# Designing a minibinder against a Rhodocyclales cupin

An isoleucine on a β-strand sits in the middle of this site on a cupin domain-containing protein from Rhodocyclales. The starting binder, 82 residues long, laid its fourth strand alongside it and its first helix over it. All structures and binding outcomes here were computed, not measured.

Target: MDEEPKRSVITESTDAVVVMWHLLPGQRIRPHVHPNGQDTWIVMSGSGDYSPCDGVTTTPISCGQIVVAHSGQVHGVLNNTNEPLQILSVVCPANAGYVLA

Starting binder: GKKIRFIVRPEDPTVHFELDDFPDLAVTYDKDLEIISIAPKNPSDTITKEEYLEAAAIATAGANYIYENPDILQLEEVELTV

That isoleucine is target I66. Mutations always refer to the binder, and each mutant was built from and compared with the working design, the best one up to that point.

## 1. D12S/E34G/T60V

Binder D12 lay off the interface, E34 paired with the target V68 backbone and touched V68 and H70, and T60 rested on I66. Predicted binding was much stronger, and this became the working design. G34 kept the backbone pairing, V60 met target V68, and binder Y52 reached I66, while binder N64 gained hydrogen bonds to target Q38 and H70. Valine may suit this nonpolar patch better than threonine, though its effect was not isolated.

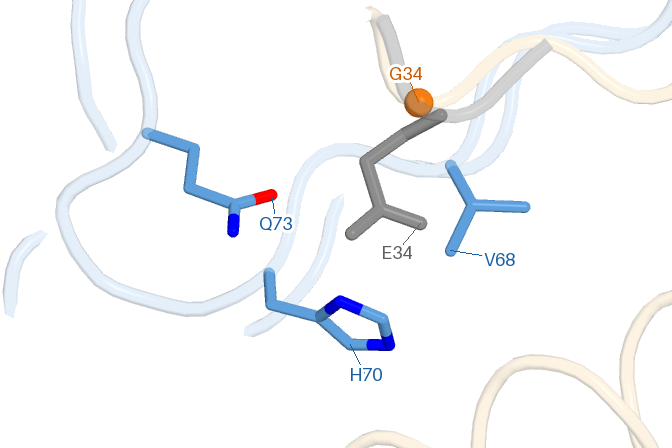
E34G beside target V68, H70 and Q73, with the old side chain gray, the new one orange and the target blue. Throughout, dashed lines are the polar contacts of just the one model drawn; only those that persist from model to model count as bonds in the text.

## 2. I38R/K49R/A56S

Binder I38 paired with the target G64 backbone, both I38 and A56 packed against I66, and K49 grazed M44. Predicted affinity decreased sharply. R38 still reached G64 and I66, but S56 only brushed I66 and R49 had no stable partner. Polar groups around the hydrophobic I66 may have been costly.

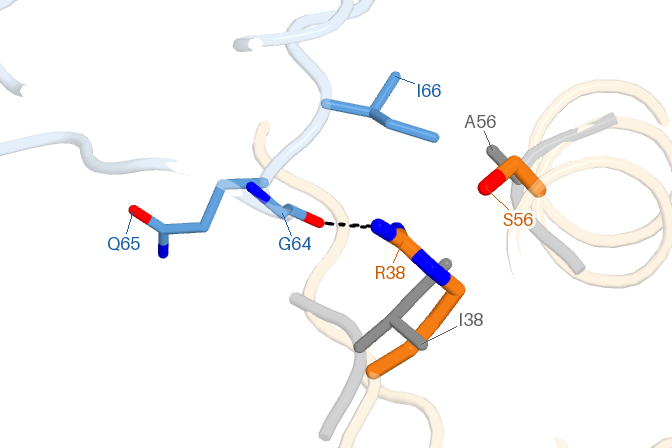
I38R and A56S with target G64, Q65 and I66.

## 3. I36L/Y52R/Y67R

Binder I36 paired with target I66 and packed on I66 and V68. Y52 covered target I42, G64 and I66 and hydrogen-bonded to the backbone there, while Y67 leaned on H70. Predicted binding was far weaker. L36 and R67 preserved their contacts, but R52 only touched G64, making the lost tyrosine the likeliest cause.

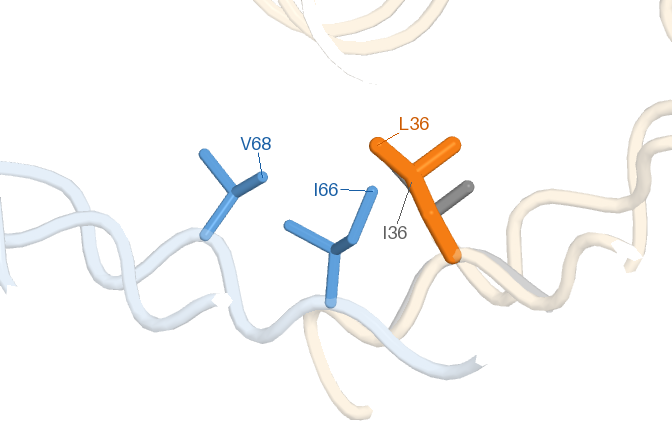
I36L with target I66 and V68.

## 4. K31Y/T46S

Neither binder loop residue made steady contact with the target. Predicted binding was improved, and both mutations joined the working design. The new residues also stayed off the target, although binder K49 gained a hydrogen bond to the target M44 backbone. Any benefit was probably indirect.

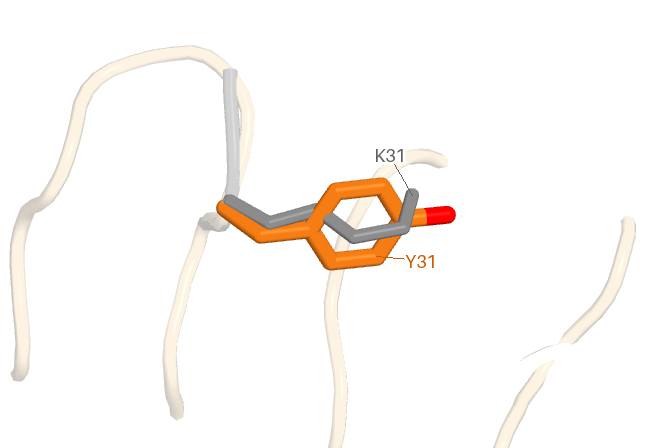
K31Y, with no target residue close enough to draw.

## 5. A39K/T48S

Binder A39, on strand 4, and T48, in a loop, had no stable target partners. Predicted binding was essentially unchanged, so the working design stayed as it was. Neither replacement engaged the target.

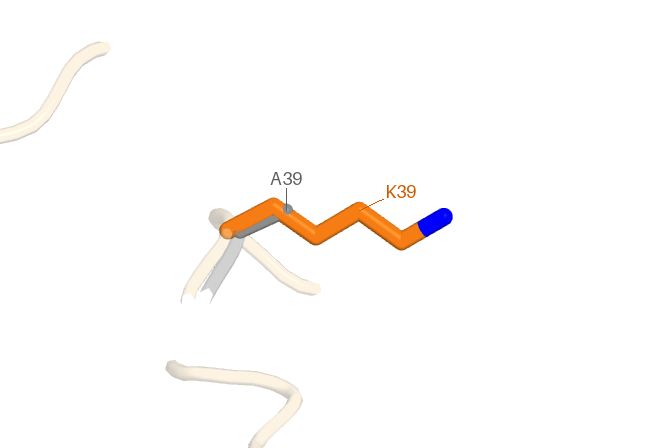
A39K, with no target residue in drawing range.

## 6. A39K/S44N

A39K was now paired with a change at binder S44, another loop residue off the interface. Predicted affinity again held about level, and neither mutation was kept. K39 and N44 formed no lasting contacts, which probably explains the tolerance.

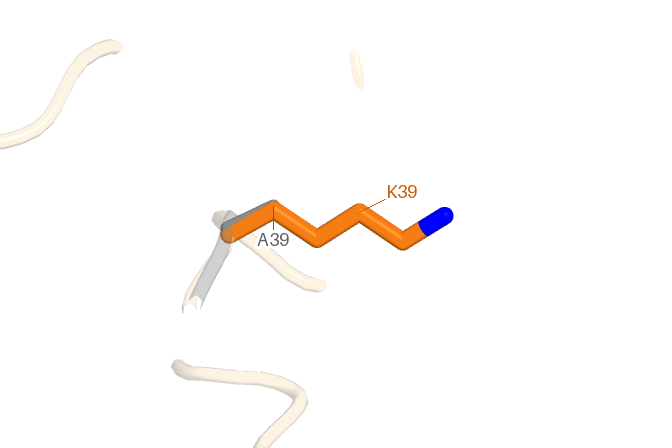
A39K, shown without target residues because none is near enough.

## 7. Y29F/I36V

Binder Y29, on strand 3, grazed target H70, and I36 lay against I66 and V68. The pair was expected to hurt binding badly. F29 lost H70, V36 kept only its backbone pairing, and binder I38 came away from G64 and I66. Valine may cover the target strand poorly, but the still smaller alanine was not tested here, and the lost Y29 hydroxyl could also matter.

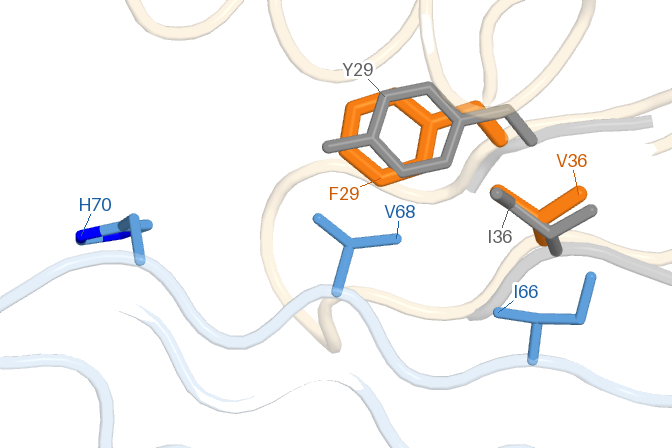
I36V and Y29F with target I66, V68 and H70.

## 8. I36M/K49L/Y67H

Binder I36 packed on target I66 and V68, K49 bonded to the M44 backbone, and Y67 touched H70. Predicted binding stayed about the same, and the mutant was set aside. M36 held I66 and H67 held H70, while L49 let go of M44 and binder I38 lost its contacts. Those lost contacts were apparently dispensable here, perhaps offset by binder I35 reaching target I61.

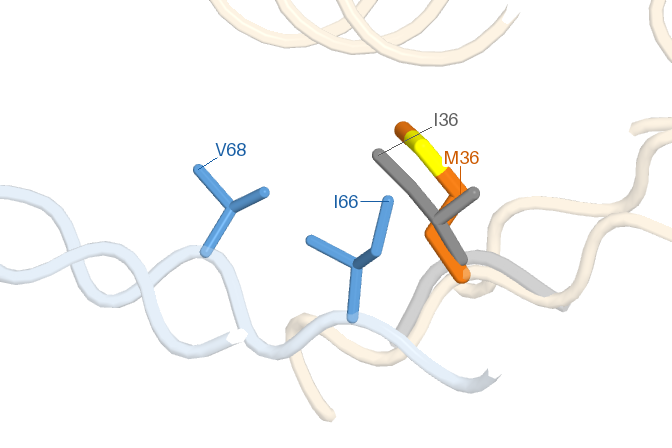
I36M with target I66 and V68.

## 9. S37K/I38V/V60M

Binder S37 hydrogen-bonded to target Q65, I38 met G64 and I66, and V60 sat on T40 in the working design. Predicted affinity was much lower. K37 touched Q65 without bonding, V38 lost contact, and M60 moved onto I66. A loosened strand end and a crowded helix face are both plausible causes.

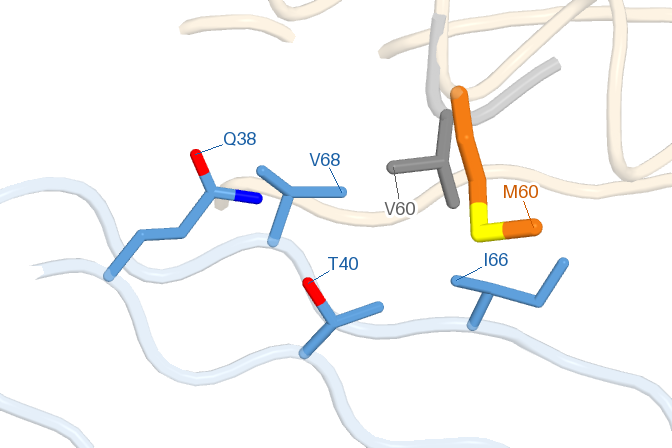
V60M with target Q38, T40, I66 and V68.

## 10. Y52K/N64D

Binder Y52 packed on target I42, G64 and I66 and bonded to the backbones of V43, G64 and Q65. N64 bonded to target Q38 and H70. Predicted binding was reduced. D64 retained its bonds, whereas K52 merely touched G64, suggesting that a flexible, charged chain could not replace the ring and its hydroxyl.

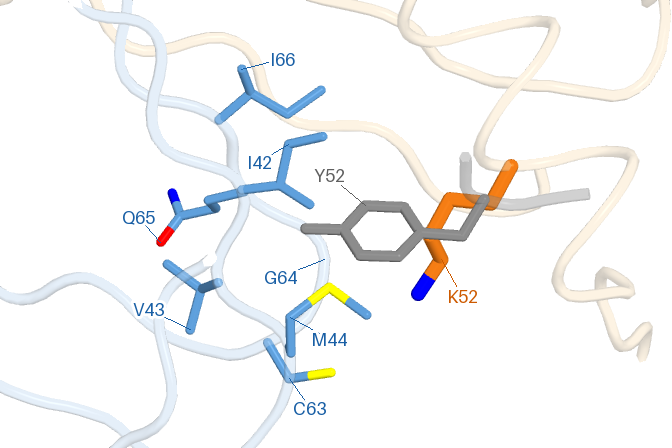
Y52K with target I42 to M44 and C63 to I66.

## 11. S37D/L53E

Binder S37 bonded to target Q65, and L53, on the helix, packed against I42 and M44. Predicted affinity decreased. D37 still bonded to Q65, but E53 lost both partners, probably because a carboxylate suits those hydrophobic side chains poorly.

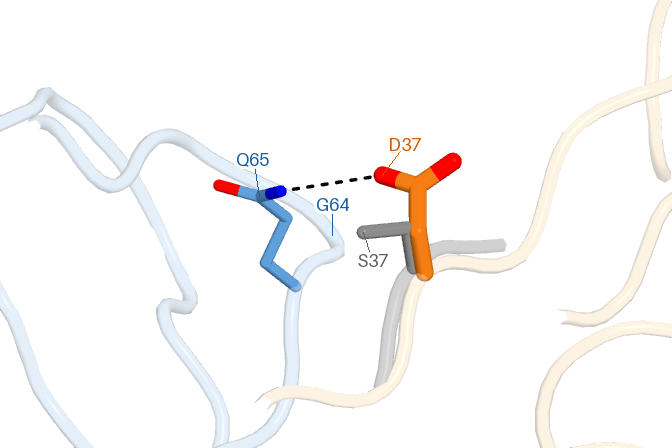
S37D with target G64 and Q65.

## 12. I35W/Y52E/L53M

Binder I35 lay on target Y50 and Q65, while Y52 and L53 covered the patch around I42. Predicted binding was much weaker. W35 added contacts with target T59, P60 and I61, but E52 kept only a bond to the G64 backbone and M53 just brushed L88. The wider tryptophan footprint seemingly could not make up for the helix's losses.

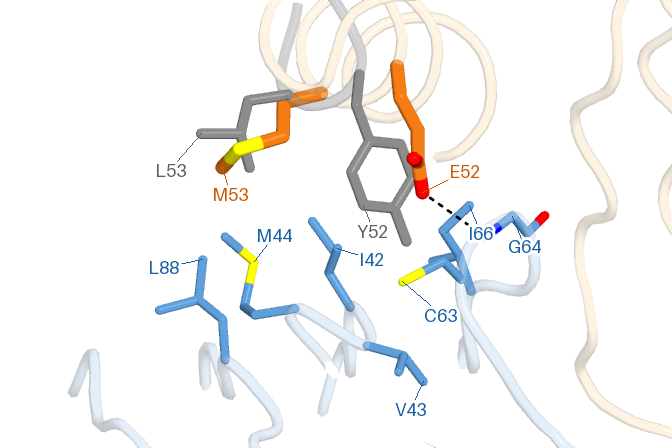
Y52E and L53M with target residues including I42, M44, G64, I66 and L88.

## 13. Y52V/L53G

Together, binder Y52 and L53 spanned target I42, M44, G64 and I66. Predicted affinity fell steeply. Neither small replacement held the target, and binder I38 and A56 lost I66 too. The patch probably needs large side chains, and glycine may also have destabilized the helix.

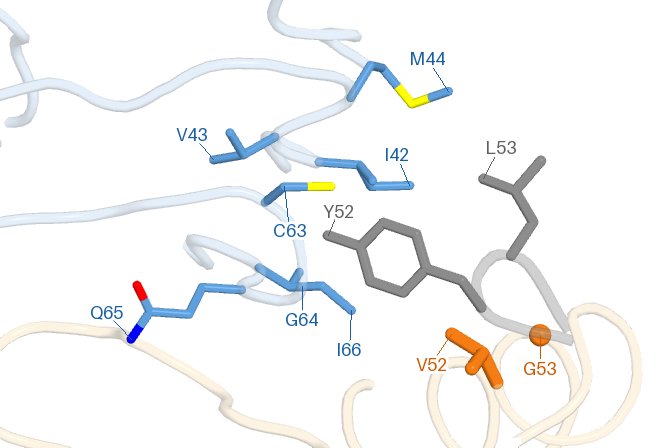
Y52V and L53G with target I42 to M44 and C63 to I66.

## 14. I38H/Y67N

Binder I38 met target G64 and I66, and Y67 rested on H70. Predicted binding was weaker. Both replacements kept those contacts, although binder Y52 lost I66 and K49 lost its bond to M44. A polar ring beside I66 may be unfavorable, but the contacts do not settle the cause.

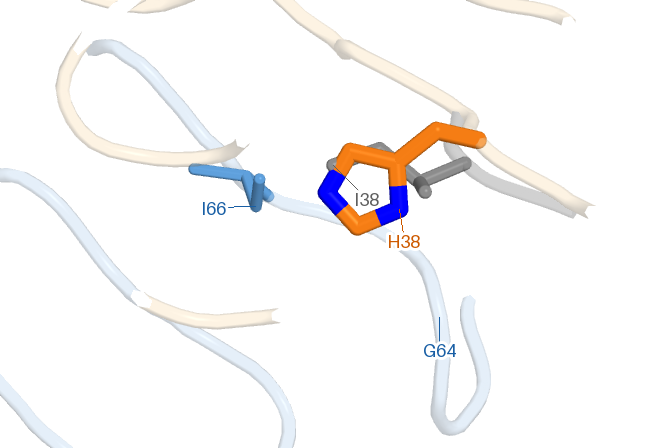
I38H with target G64 and I66.

## 15. L33M/I36L/Y52H

Binder L33 touched target P52 from a loop, I36 lay on I66 and V68, and Y52 spanned I42, G64 and I66. Predicted binding was greatly reduced. M33 added target T59 and L36 kept its partners, but H52 held only G64. Histidine's smaller, more polar ring likely could not bridge I42 and I66.

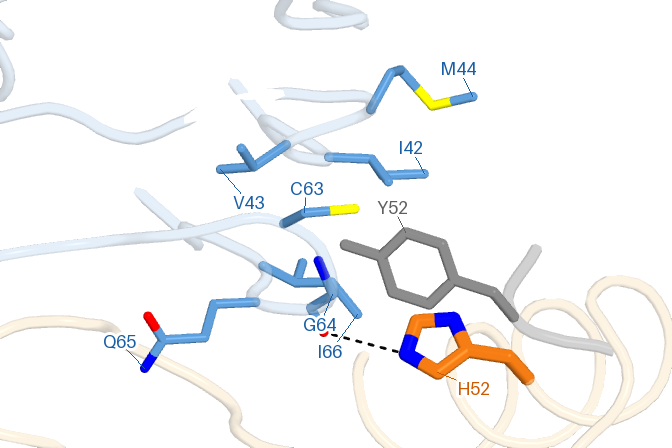
Y52H with target I42 to M44 and C63 to I66.

## 16. I36A/S37W/L53F

Binder I36 packed on target I66 and V68, S37 bonded to Q65, and L53 covered I42 and M44. Predicted affinity was lower. F53 kept both partners, but A36 retained only backbone pairing and W37 scarcely met Q65, pointing to the strand mutations. The drop was milder than with Y29F/I36V, so side-chain size at 36 cannot explain both results alone.

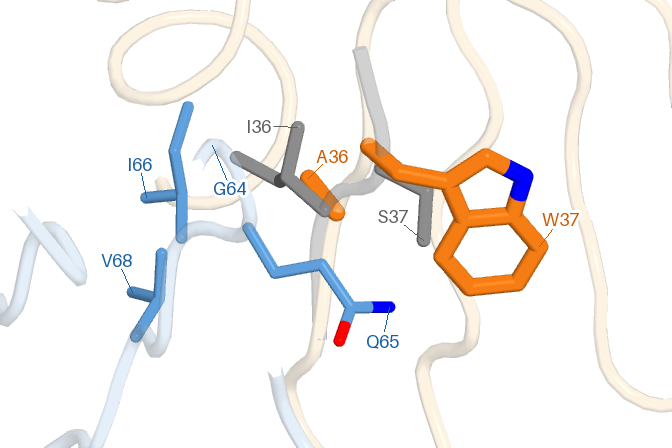
I36A and S37W with target G64, Q65, I66 and V68.

## 17. H16N/Y31K/G34E

Binder H16 and Y31 lay off the interface, and G34 paired with the target V68 backbone. The last two mutations restored starting residues. Predicted binding showed no clear change, and the working design was retained. E34 bonded to target H70 and Q73, while binder N64 lost its H70 bond, possibly an even trade. Neither Y31 nor G34 appeared essential to the earlier gains.

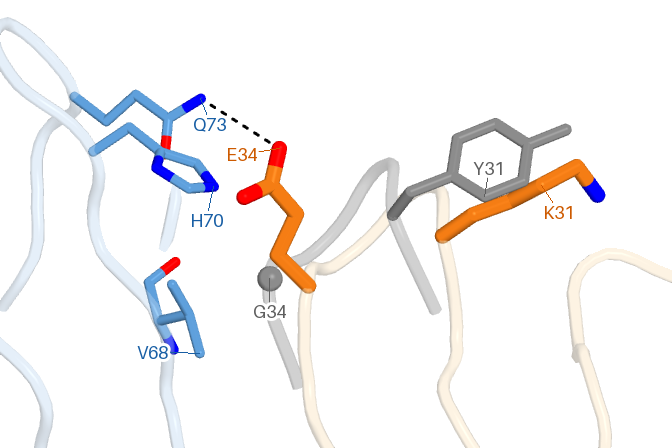
G34E and Y31K with target V68, H70 and Q73.

## 18. A56S/V60A/A63D

Along the binder helix, A56 touched target I66, V60 touched T40, and A63 grazed V68 and H70. The combination was expected to hurt binding. S56 reached I42 as well as I66, and D63 packed on V68 and bonded to H70, but A60 barely met T40 and V68. A more polar, less filled helix face may have outweighed the new bond.

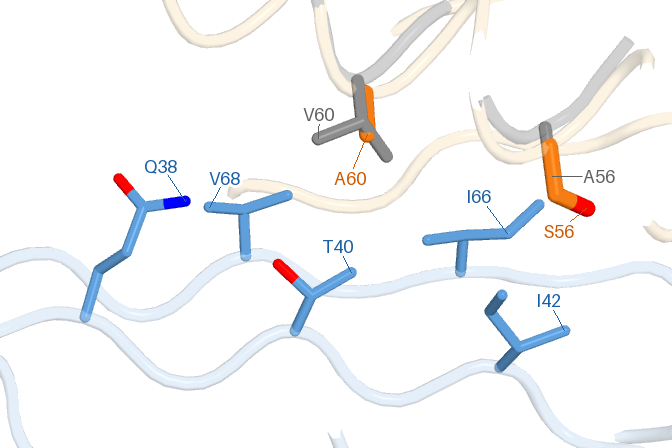
A56S and V60A with target Q38, T40, I42, I66 and V68.

## What this target wants from a binder

The best design was mutant 4, carrying D12S/K31Y/E34G/T46S/T60V. Its modelled interface was confident, and its predicted binding was far stronger than the starting binder's.

Final binder: GKKIRFIVRPESPTVHFELDDFPDLAVTYDYDLGIISIAPKNPSDSITKEEYLEAAAIAVAGANYIYENPDILQLEEVELTV

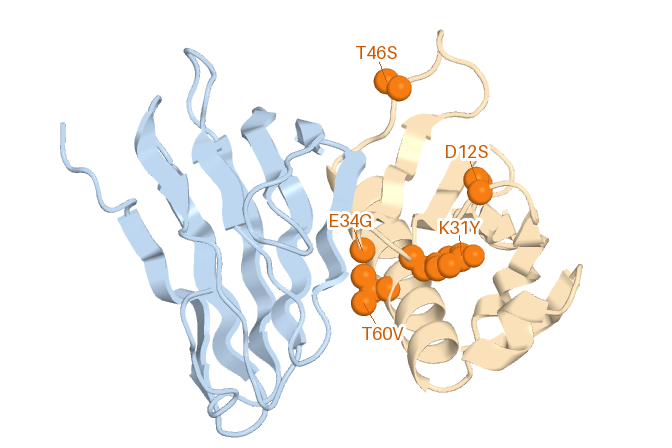
The final complex, with the target pale blue, the binder pale orange and side chains changed from the start as orange spheres.

The predictions favor a binder strand whose residues 34, 36 and 38 pair with the backbones of target V68, I66 and G64. Isoleucine suited 36 and 38, with methionine tolerated at 36 in one combination. Binder I35 covered target Y50, S37 offered a small hydrogen-bonding group to Q65, and position 34 accepted glycine or glutamate.

On the binder helix, the clearest preference was for Y52, with its ring over target I42 and I66 and hydrogen bonds to the nearby backbone. Every mutant replacing it had lower predicted affinity, though each carried other mutations. The models also favor leucine at 53 against target I42 and M44, compact nonpolar residues at 56 and 60, and a polar residue at 64 for target Q38 and H70.

The predictions argue against shrinking binder positions 36, 52 and 53, or placing charged and polar groups against the target's hydrophobic patch of I42, M44 and I66. Extra contacts at the rim did not rescue mutants that gave up this central packing.